# Side-chain substitutions in a nanobody directed at a HigA antidote protein

The target is a HigA family addiction module antidote protein from Bacteroidota, a member of the antitoxins that neutralize HigB toxins. The site is largely helical, mixing hydrophobic and charged side chains, and is bordered by loops. All structures and outcomes here are in silico predictions rather than measurements.

Target sequence: MTMFAPAHPGELIKETIEGLREETGNKLTLEEVASGLDISRKTLSAIINQKQGISPEMALKLAKAFNTSPNFWLSTRKL

Starting nanobody: DVQLQASGGGSVQAGGSLRLSCVASQNLSNFLYVGWYRQVPGSQRERVALIGIGLTDYAGSVEGRFTISRDNAKNSIYLQMNNLKPEDSAVYYCRAWSGRSYWGQGTQVTVSS

Modelled complex:
């Protein structure tokens, strides 16, 4: 039995936040993460839940935060 | 695969300083966050500091004394440790996260009173 699907950037971000919350005793909130990425909490939640695609402005913010290319984020599957 | 090489440990008297380094075999942009952990024999490994995804976090016992940083040009993660205390003695491990964890081999820090 084999199942594989490419990770959506929202899934990767969600798993990262969940892991950080477990390690820090749930100190980390979505508001704190959104502030660190310079986006609203609503926008972060929409990306995590795959309700929203990645805009060019968001791709630049994510690329800066994760030190990737902006095209990585723009080329991921849209919802 | 990913390799992390930790260094900079050593012996120092209480009140002293050390700077730990961790060099990654891949670009640091491949990781969402990185951190330092420490372990004394017989105890669980404990979080010391994390940096990434717009966040910097420290364990309460080291806050104000330790500073985590990263230098993407050198693929390196640092831990500046000031005002060291004997209870800071441990093996220090760097970690990188990108959907799974990668661990360094550790570097010994020994603080004598």
């Amino acid at each position: 039995m084999t199942m594989f699907a490419p990770a959506h950037p929202g899934e990767l971000i969600k798993e990262t936040i969940e892991g950080l919350r477990e390690e820090t005793g749930n100190k980390l909130t979505l508001e704190e993460v959104a502030s660190g990425l310079d986006i609203s909490r609503k926008t972060l939640s929409a990306i995590i839940n795959q309700k929203q695609g990645i805009s060019p402005e968001m791709a630049l913010k994510l690329a800066k935060a994760f030190n990737t290319s902006p095209n990585f984020w723009l080329s991921t599957r849209k919802l | 695969d990913v390799q992390l090489q930790a260094s900079g440990g050593g012996s120092v008297q209480a009140g002293g300083s050390l700077r730990l380094s961790c060099v990654a075999s891949q670009n640091l942009s491949n990781f969402l966050y990185v951190g330092w952990y420490r372990q004394v024999p017989g105890s669980q490994r404990e979080r010391v500091a994390l940096i990434g995804i717009g966040l910097t976090d420290y364990a309460g016992s080291v806050e104000g004394r330790f500073t985590i940083s990263r230098d993407n040009a050198k693929n390196s993660i640092y831990l500046q440790m000031n005002n060291l205390k004997p209870e800071d003695s441990a093996v220090y491990y760097c970690r990188a996260w990108s959907g799974r964890s990668y661990w360094g081999q550790g570097t010994q820090v020994t603080v004598s009173s």

Numbering is sequential along each chain and follows no antibody scheme. Substituted residues always belong to the binder. Each variant is compared with the template, the best design so far.

## Leu50→Met + Leu55→Pro

In CDR2, Leu50 grazes target Leu20, Glu23 and Thr24, while Leu55 packs against target Leu20. The sequence containing both substitutions is predicted to bind more loosely. No reliable pose emerges; methionine's flexibility or proline's backbone constraint could be responsible.

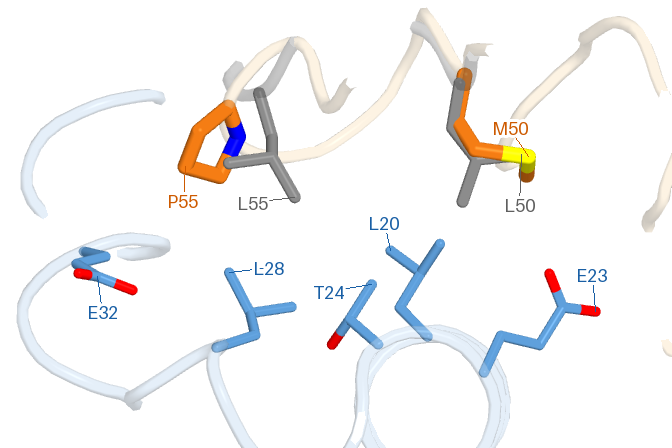
Leu50→Met + Leu55→Pro, overlaid on the template pose near target Leu20, Glu23 and Thr24, with old side chains gray, new ones orange and target residues blue. Only one of the repeated predictions is pictured each time, with dashes for its possible hydrogen bonds; the discussion ignores those that don't recur across predictions.

## Leu55→Ile + Trp97→Arg

Leu55 rests on target Leu20, and Trp97 in CDR3 packs against and hydrogen-bonds to target Thr16. The pair is expected to weaken binding. The model cannot place this variant confidently. Exchanging a broad aromatic ring for a flexible cation may cost packing, although isoleucine's different branching could also matter.

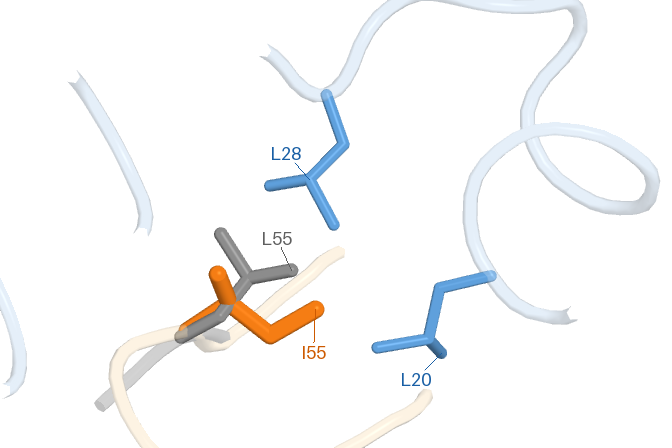
Leu55→Ile, overlaid on the template pose beside target Leu20 and Leu28.

## Leu32→Val + Asp57→Glu

Leu32 in CDR1 contacts target Leu12, Thr16 and Phe66; Asp57 in CDR2 touches target Thr24 and forms a salt bridge with target Lys27. With both changes, the binder may well bind less avidly, according to the prediction. Its pose is uncertain. Valine may fit the hydrophobic patch poorly, or the longer glutamate may misplace the charge.

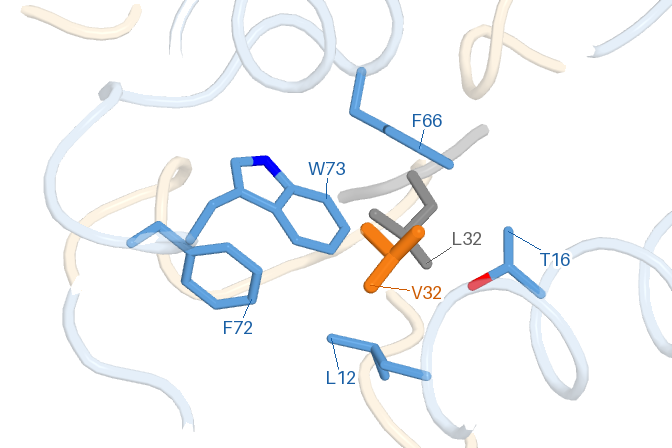
Leu32→Val among target Leu12, Thr16, Phe66, Phe72 and Trp73.

## Gly54→Leu

Gly54 in CDR2 has no steady contact with the target. Swap in leucine and the nanobody ends up a stronger predicted binder, becoming the template. Leu54 packs against target Val33 and Gly36, probably covering surface that glycine leaves bare. Binder Val2 and Gln26 also reach target Met3, while binder Trp97 loses its hydrogen bond to target Thr16.

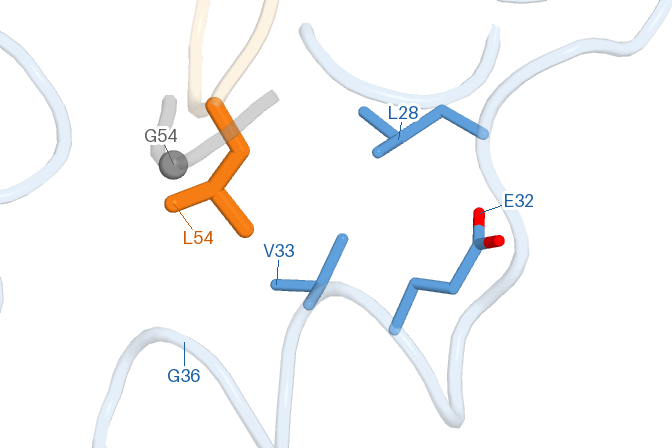
Gly54→Leu beside target Val33 and Gly36.

## Ser29→Gly + Ile53→Pro

Ser29 in CDR1 touches target Thr68, and Ile53 in CDR2 lies against target Leu20, Ala65 and Phe66. With these substitutions, the modelled complex seems more tightly bound, and both are carried forward. Gly29 makes a backbone-to-backbone hydrogen bond with target Ser69, and Pro53 packs against target Thr16, Leu20 and Phe66. Binder Leu54 gains packing and a backbone hydrogen bond with target Ala65. Proline may hold CDR2 in a suitable shape, but its share of the gain is unknown.

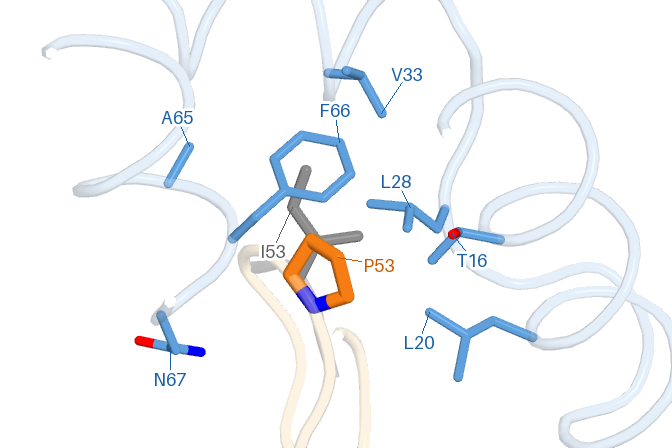
Ile53→Pro near target Thr16, Leu20, Ala65 and Phe66.

## Leu55→Thr + Arg100→Gly

Leu55 now leans on target Lys27, whereas Arg100 in CDR3 has no persistent partner. The sequence containing this pair is predicted to bind far more loosely. No dependable pose results. Threonine offers less hydrophobic surface, and glycine may loosen CDR3.

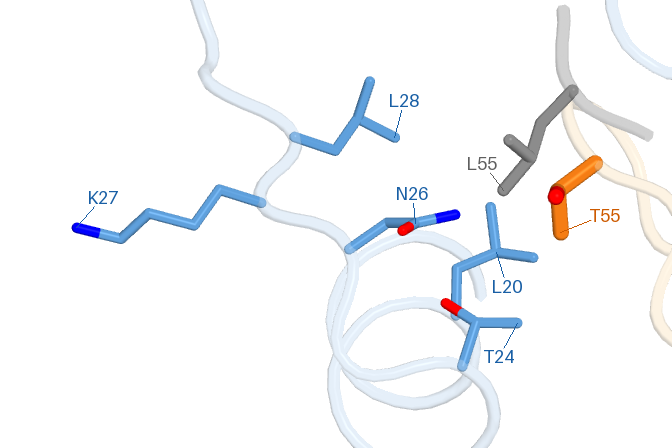
Leu55→Thr near target Leu20, Lys27 and Leu28.

## Leu32→Tyr + Tyr102→Pro

Leu32 now nestles among target Leu12, Thr16, Phe66, Phe72 and Trp73, while Tyr102 in CDR3 only brushes target Phe4. These substitutions are expected to weaken binding greatly. The binder's placement becomes uncertain. Tyrosine, like valine, may mismatch a pocket suited to leucine, though proline could equally distort the base of CDR3.

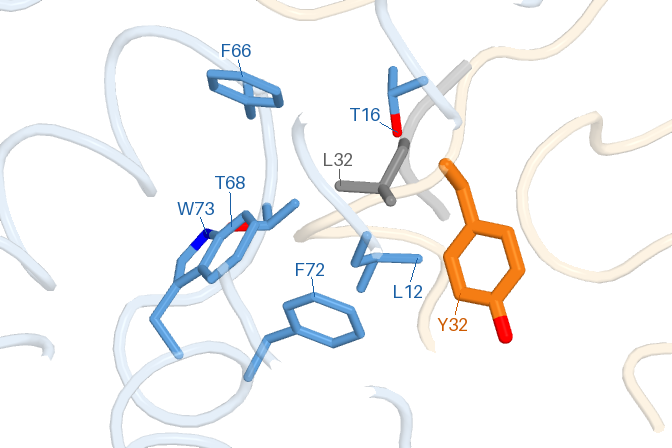
Leu32→Tyr, overlaid on the template pose among target Leu12, Phe66, Phe72 and Trp73.

## Phe31→Ile + Arg95→Lys

Phe31 in CDR1 skims target Phe66, Asn67 and Thr68, and Arg95 in CDR3 forms a salt bridge with target Glu23. With both changes, the binder may well bind more avidly in the model, and this variant becomes the template. Ile31 remains marginal and Lys95 keeps the bridge, so their own contacts do not explain the gain. Nearby adjustments might: binder Tyr33 now hydrogen-bonds to target Glu23, and binder Asn30 reaches target Phe72.

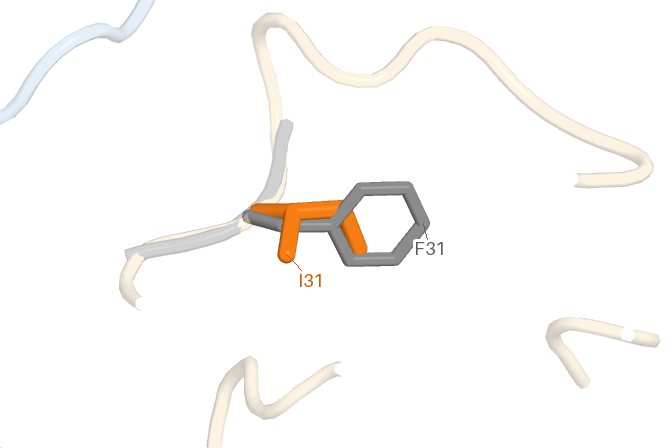
Phe31→Ile, with no target residue close enough to be drawn.

## Leu50→Tyr

Leu50 now packs against target Leu20, Glu23 and Thr24. Swap in tyrosine and the nanobody ends up a much weaker predicted binder. No convincing pose is found, suggesting that this space is closely matched to leucine's size and shape.

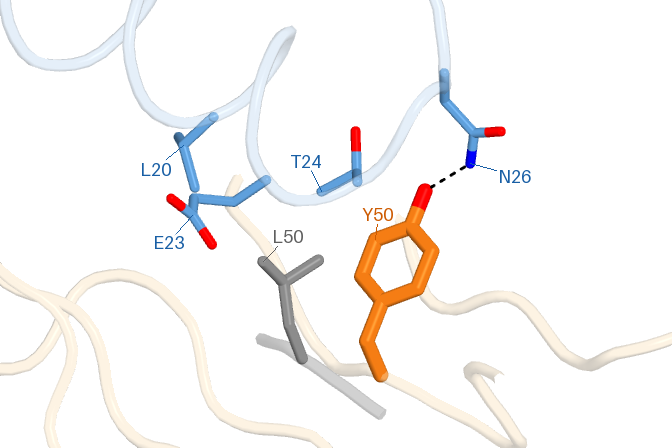
Leu50→Tyr beside target Leu20, Glu23 and Thr24.

## Leu50→Phe + Gly99→Met

Leu50 has those same partners, and Gly99 in CDR3 lightly touches target Phe4 and Leu12. With this pair, the modelled complex seems far more loosely bound. The pose is unresolved. Phenylalanine may fit as poorly as tyrosine, but the added methionine prevents a firm attribution.

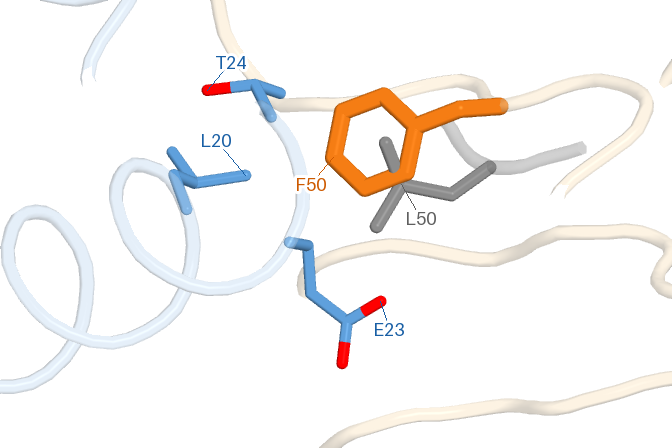
Leu50→Phe beside target Leu20, Glu23 and Thr24.

## Leu54→Tyr + Ser98→Asn

Leu54 packs against target Gly36 and Ala65, sharing a backbone hydrogen bond with the latter; Ser98 in CDR3 grazes target Phe72. The sequence containing both substitutions is predicted to bind more tightly and becomes the template. Tyr54 spans target Val33, Gly36, Leu37 and Ala65 and hydrogen-bonds to the Gly36 backbone, while Asn98 only brushes target Phe4 and Leu12. A broad ring with a polar tip plausibly suits this surface, although its effect is not isolated.

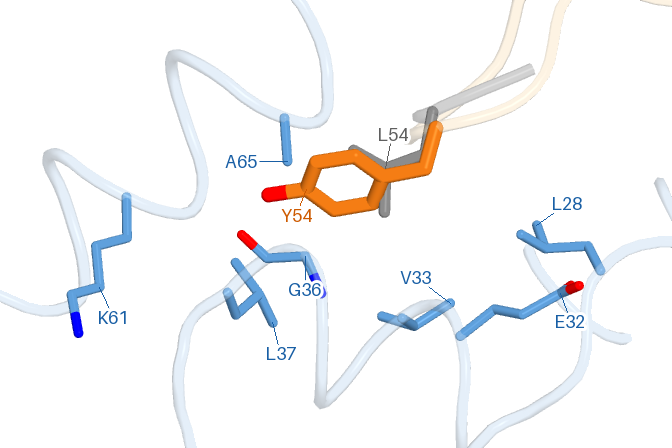
Leu54→Tyr against target Val33, Gly36, Leu37 and Ala65.

## Asn30→Ile

Asn30 in CDR1 rests against target Phe72. Isoleucine here is expected to weaken binding. Ile30 keeps that contact and adds target Met3, but binder Gly29 loses its hydrogen bond to target Ser69, binder Leu32 leaves target Phe72, and binder Arg70 loses its bond to the target Asn67 backbone. The branched side chain probably shifts CDR1, costing more than it adds.

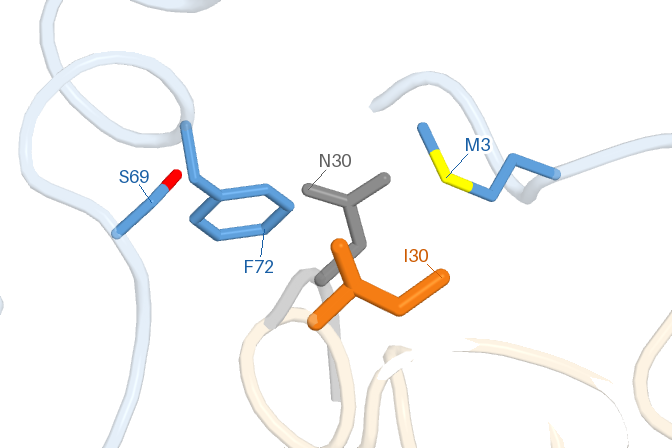
Asn30→Ile near target Met3, Ser69 and Phe72.

## Gly29→Ser + Tyr54→Leu

Gly29 hydrogen-bonds to the target Ser69 backbone, and Tyr54 covers target Val33, Gly36, Leu37 and Ala65. With both changes, the binder may well bind less avidly, the model suggests. Ser29 preserves the bond and touches target Thr68, whereas Leu54 lacks the contact with target Leu37 and the hydrogen bond to target Gly36. Those losses point to position 54, without excluding a cost from serine.

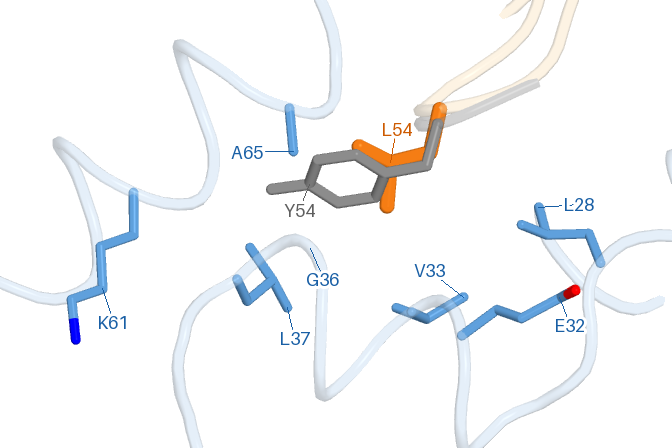
Tyr54→Leu near target Val33, Gly36, Leu37 and Ala65.

## Leu50→Gly

In the current template, Leu50 packs only against target Glu23. Swap in glycine and the nanobody ends up a far weaker predicted binder. The model settles on no clear pose. Removing the side chain probably leaves a gap, again implying a close fit for leucine.

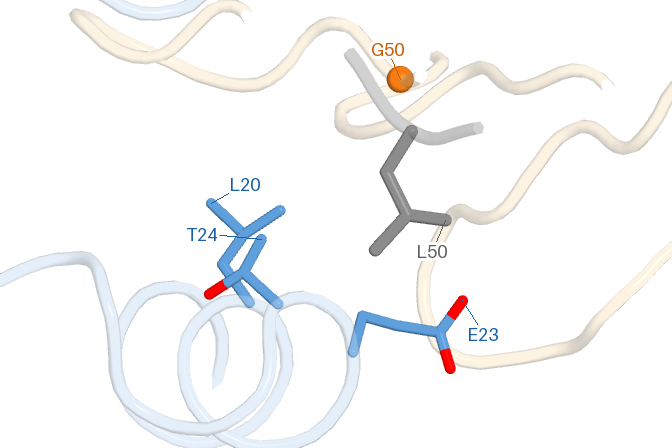
Leu50→Gly beside target Leu20, Glu23 and Thr24.

## Leu50→Asp + Trp97→Phe

Leu50 adjoins target Glu23, and Trp97 lies across target Glu15 and Thr16. With these substitutions, the modelled complex seems much more loosely bound. No trustworthy pose is obtained. Aspartate would replace hydrophobic packing with a negative charge beside another, and phenylalanine covers less surface than tryptophan; either could contribute.

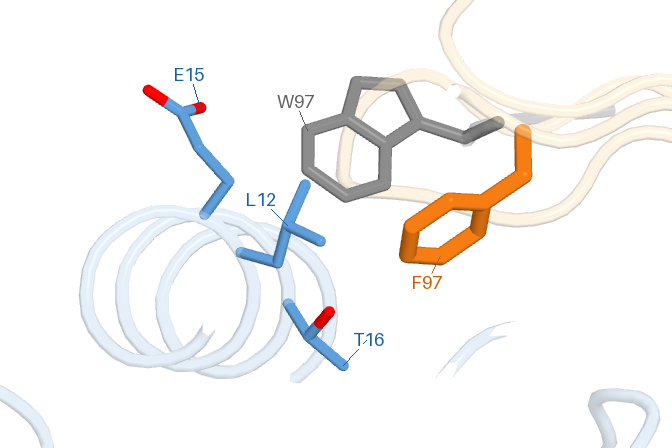
Trp97→Phe near target Leu12, Glu15 and Thr16.

## Gly99→Ile

Gly99 makes only glancing contact with target Glu15. The sequence containing isoleucine is predicted to bind far more loosely. Its pose is undetermined, and so slight a contact does not explain the loss. As may also apply to methionine, CDR3 could lack room for a side chain or need glycine's backbone freedom.

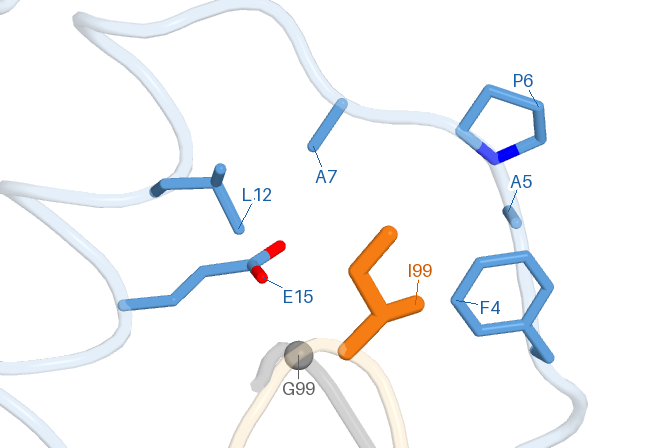
Gly99→Ile, overlaid on the template pose near target Phe4, Leu12 and Glu15.

## What the target asks of a binder

The best design is the Leu54→Tyr + Ser98→Asn variant, which also carries Gly29, Ile31, Pro53 and Lys95. Its predicted binding is far better than that of the starting nanobody, and its interface is modelled with moderate confidence.

Final sequence: DVQLQASGGGSVQAGGSLRLSCVASQNLGNILYVGWYRQVPGSQRERVALIGPYLTDYAGSVEGRFTISRDNAKNSIYLQMNNLKPEDSAVYYCKAWNGRSYWGQGTQVTVSS

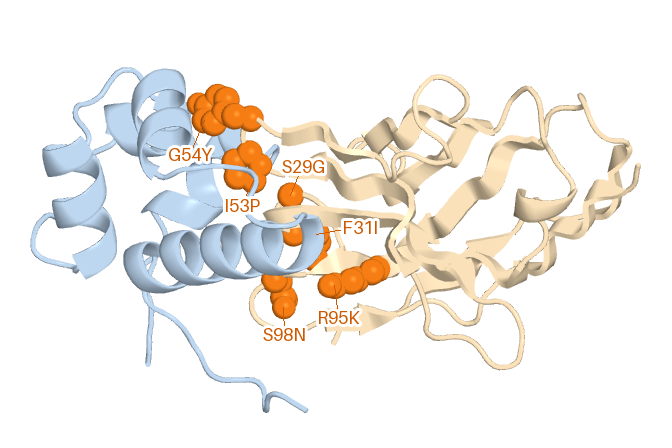
The final complex, with the target pale blue, the binder pale orange and side chains that differ from the start as orange spheres.

The predictions favor hydrophobic packing at three main binder positions. Leu32 sits among target Leu12, Phe66, Phe72 and Trp73, and Pro53 covers target Leu20, Ala65 and Phe66. Position 54 benefits from a large side chain against target Val33 and Gly36, apparently best a tyrosine that also hydrogen-bonds.

The favored designs surround target Glu23 with a positive charge at binder position 95 and hydrogen bonds from binder Tyr33, Tyr37 and Arg47. Binder Asp57 pairs with target Lys27, binder Arg70 and Asn72 bond to target Asn67, and binder Gly29 meets the target Ser69 backbone.

The predictions argue most clearly against replacing binder Leu50, whether with a larger or smaller residue, and against bulk at Gly99 or isoleucine in place of Asn30. They also favor keeping Leu32, Leu55 and Trp97, though these are changed only in pairs and the evidence is correspondingly weaker.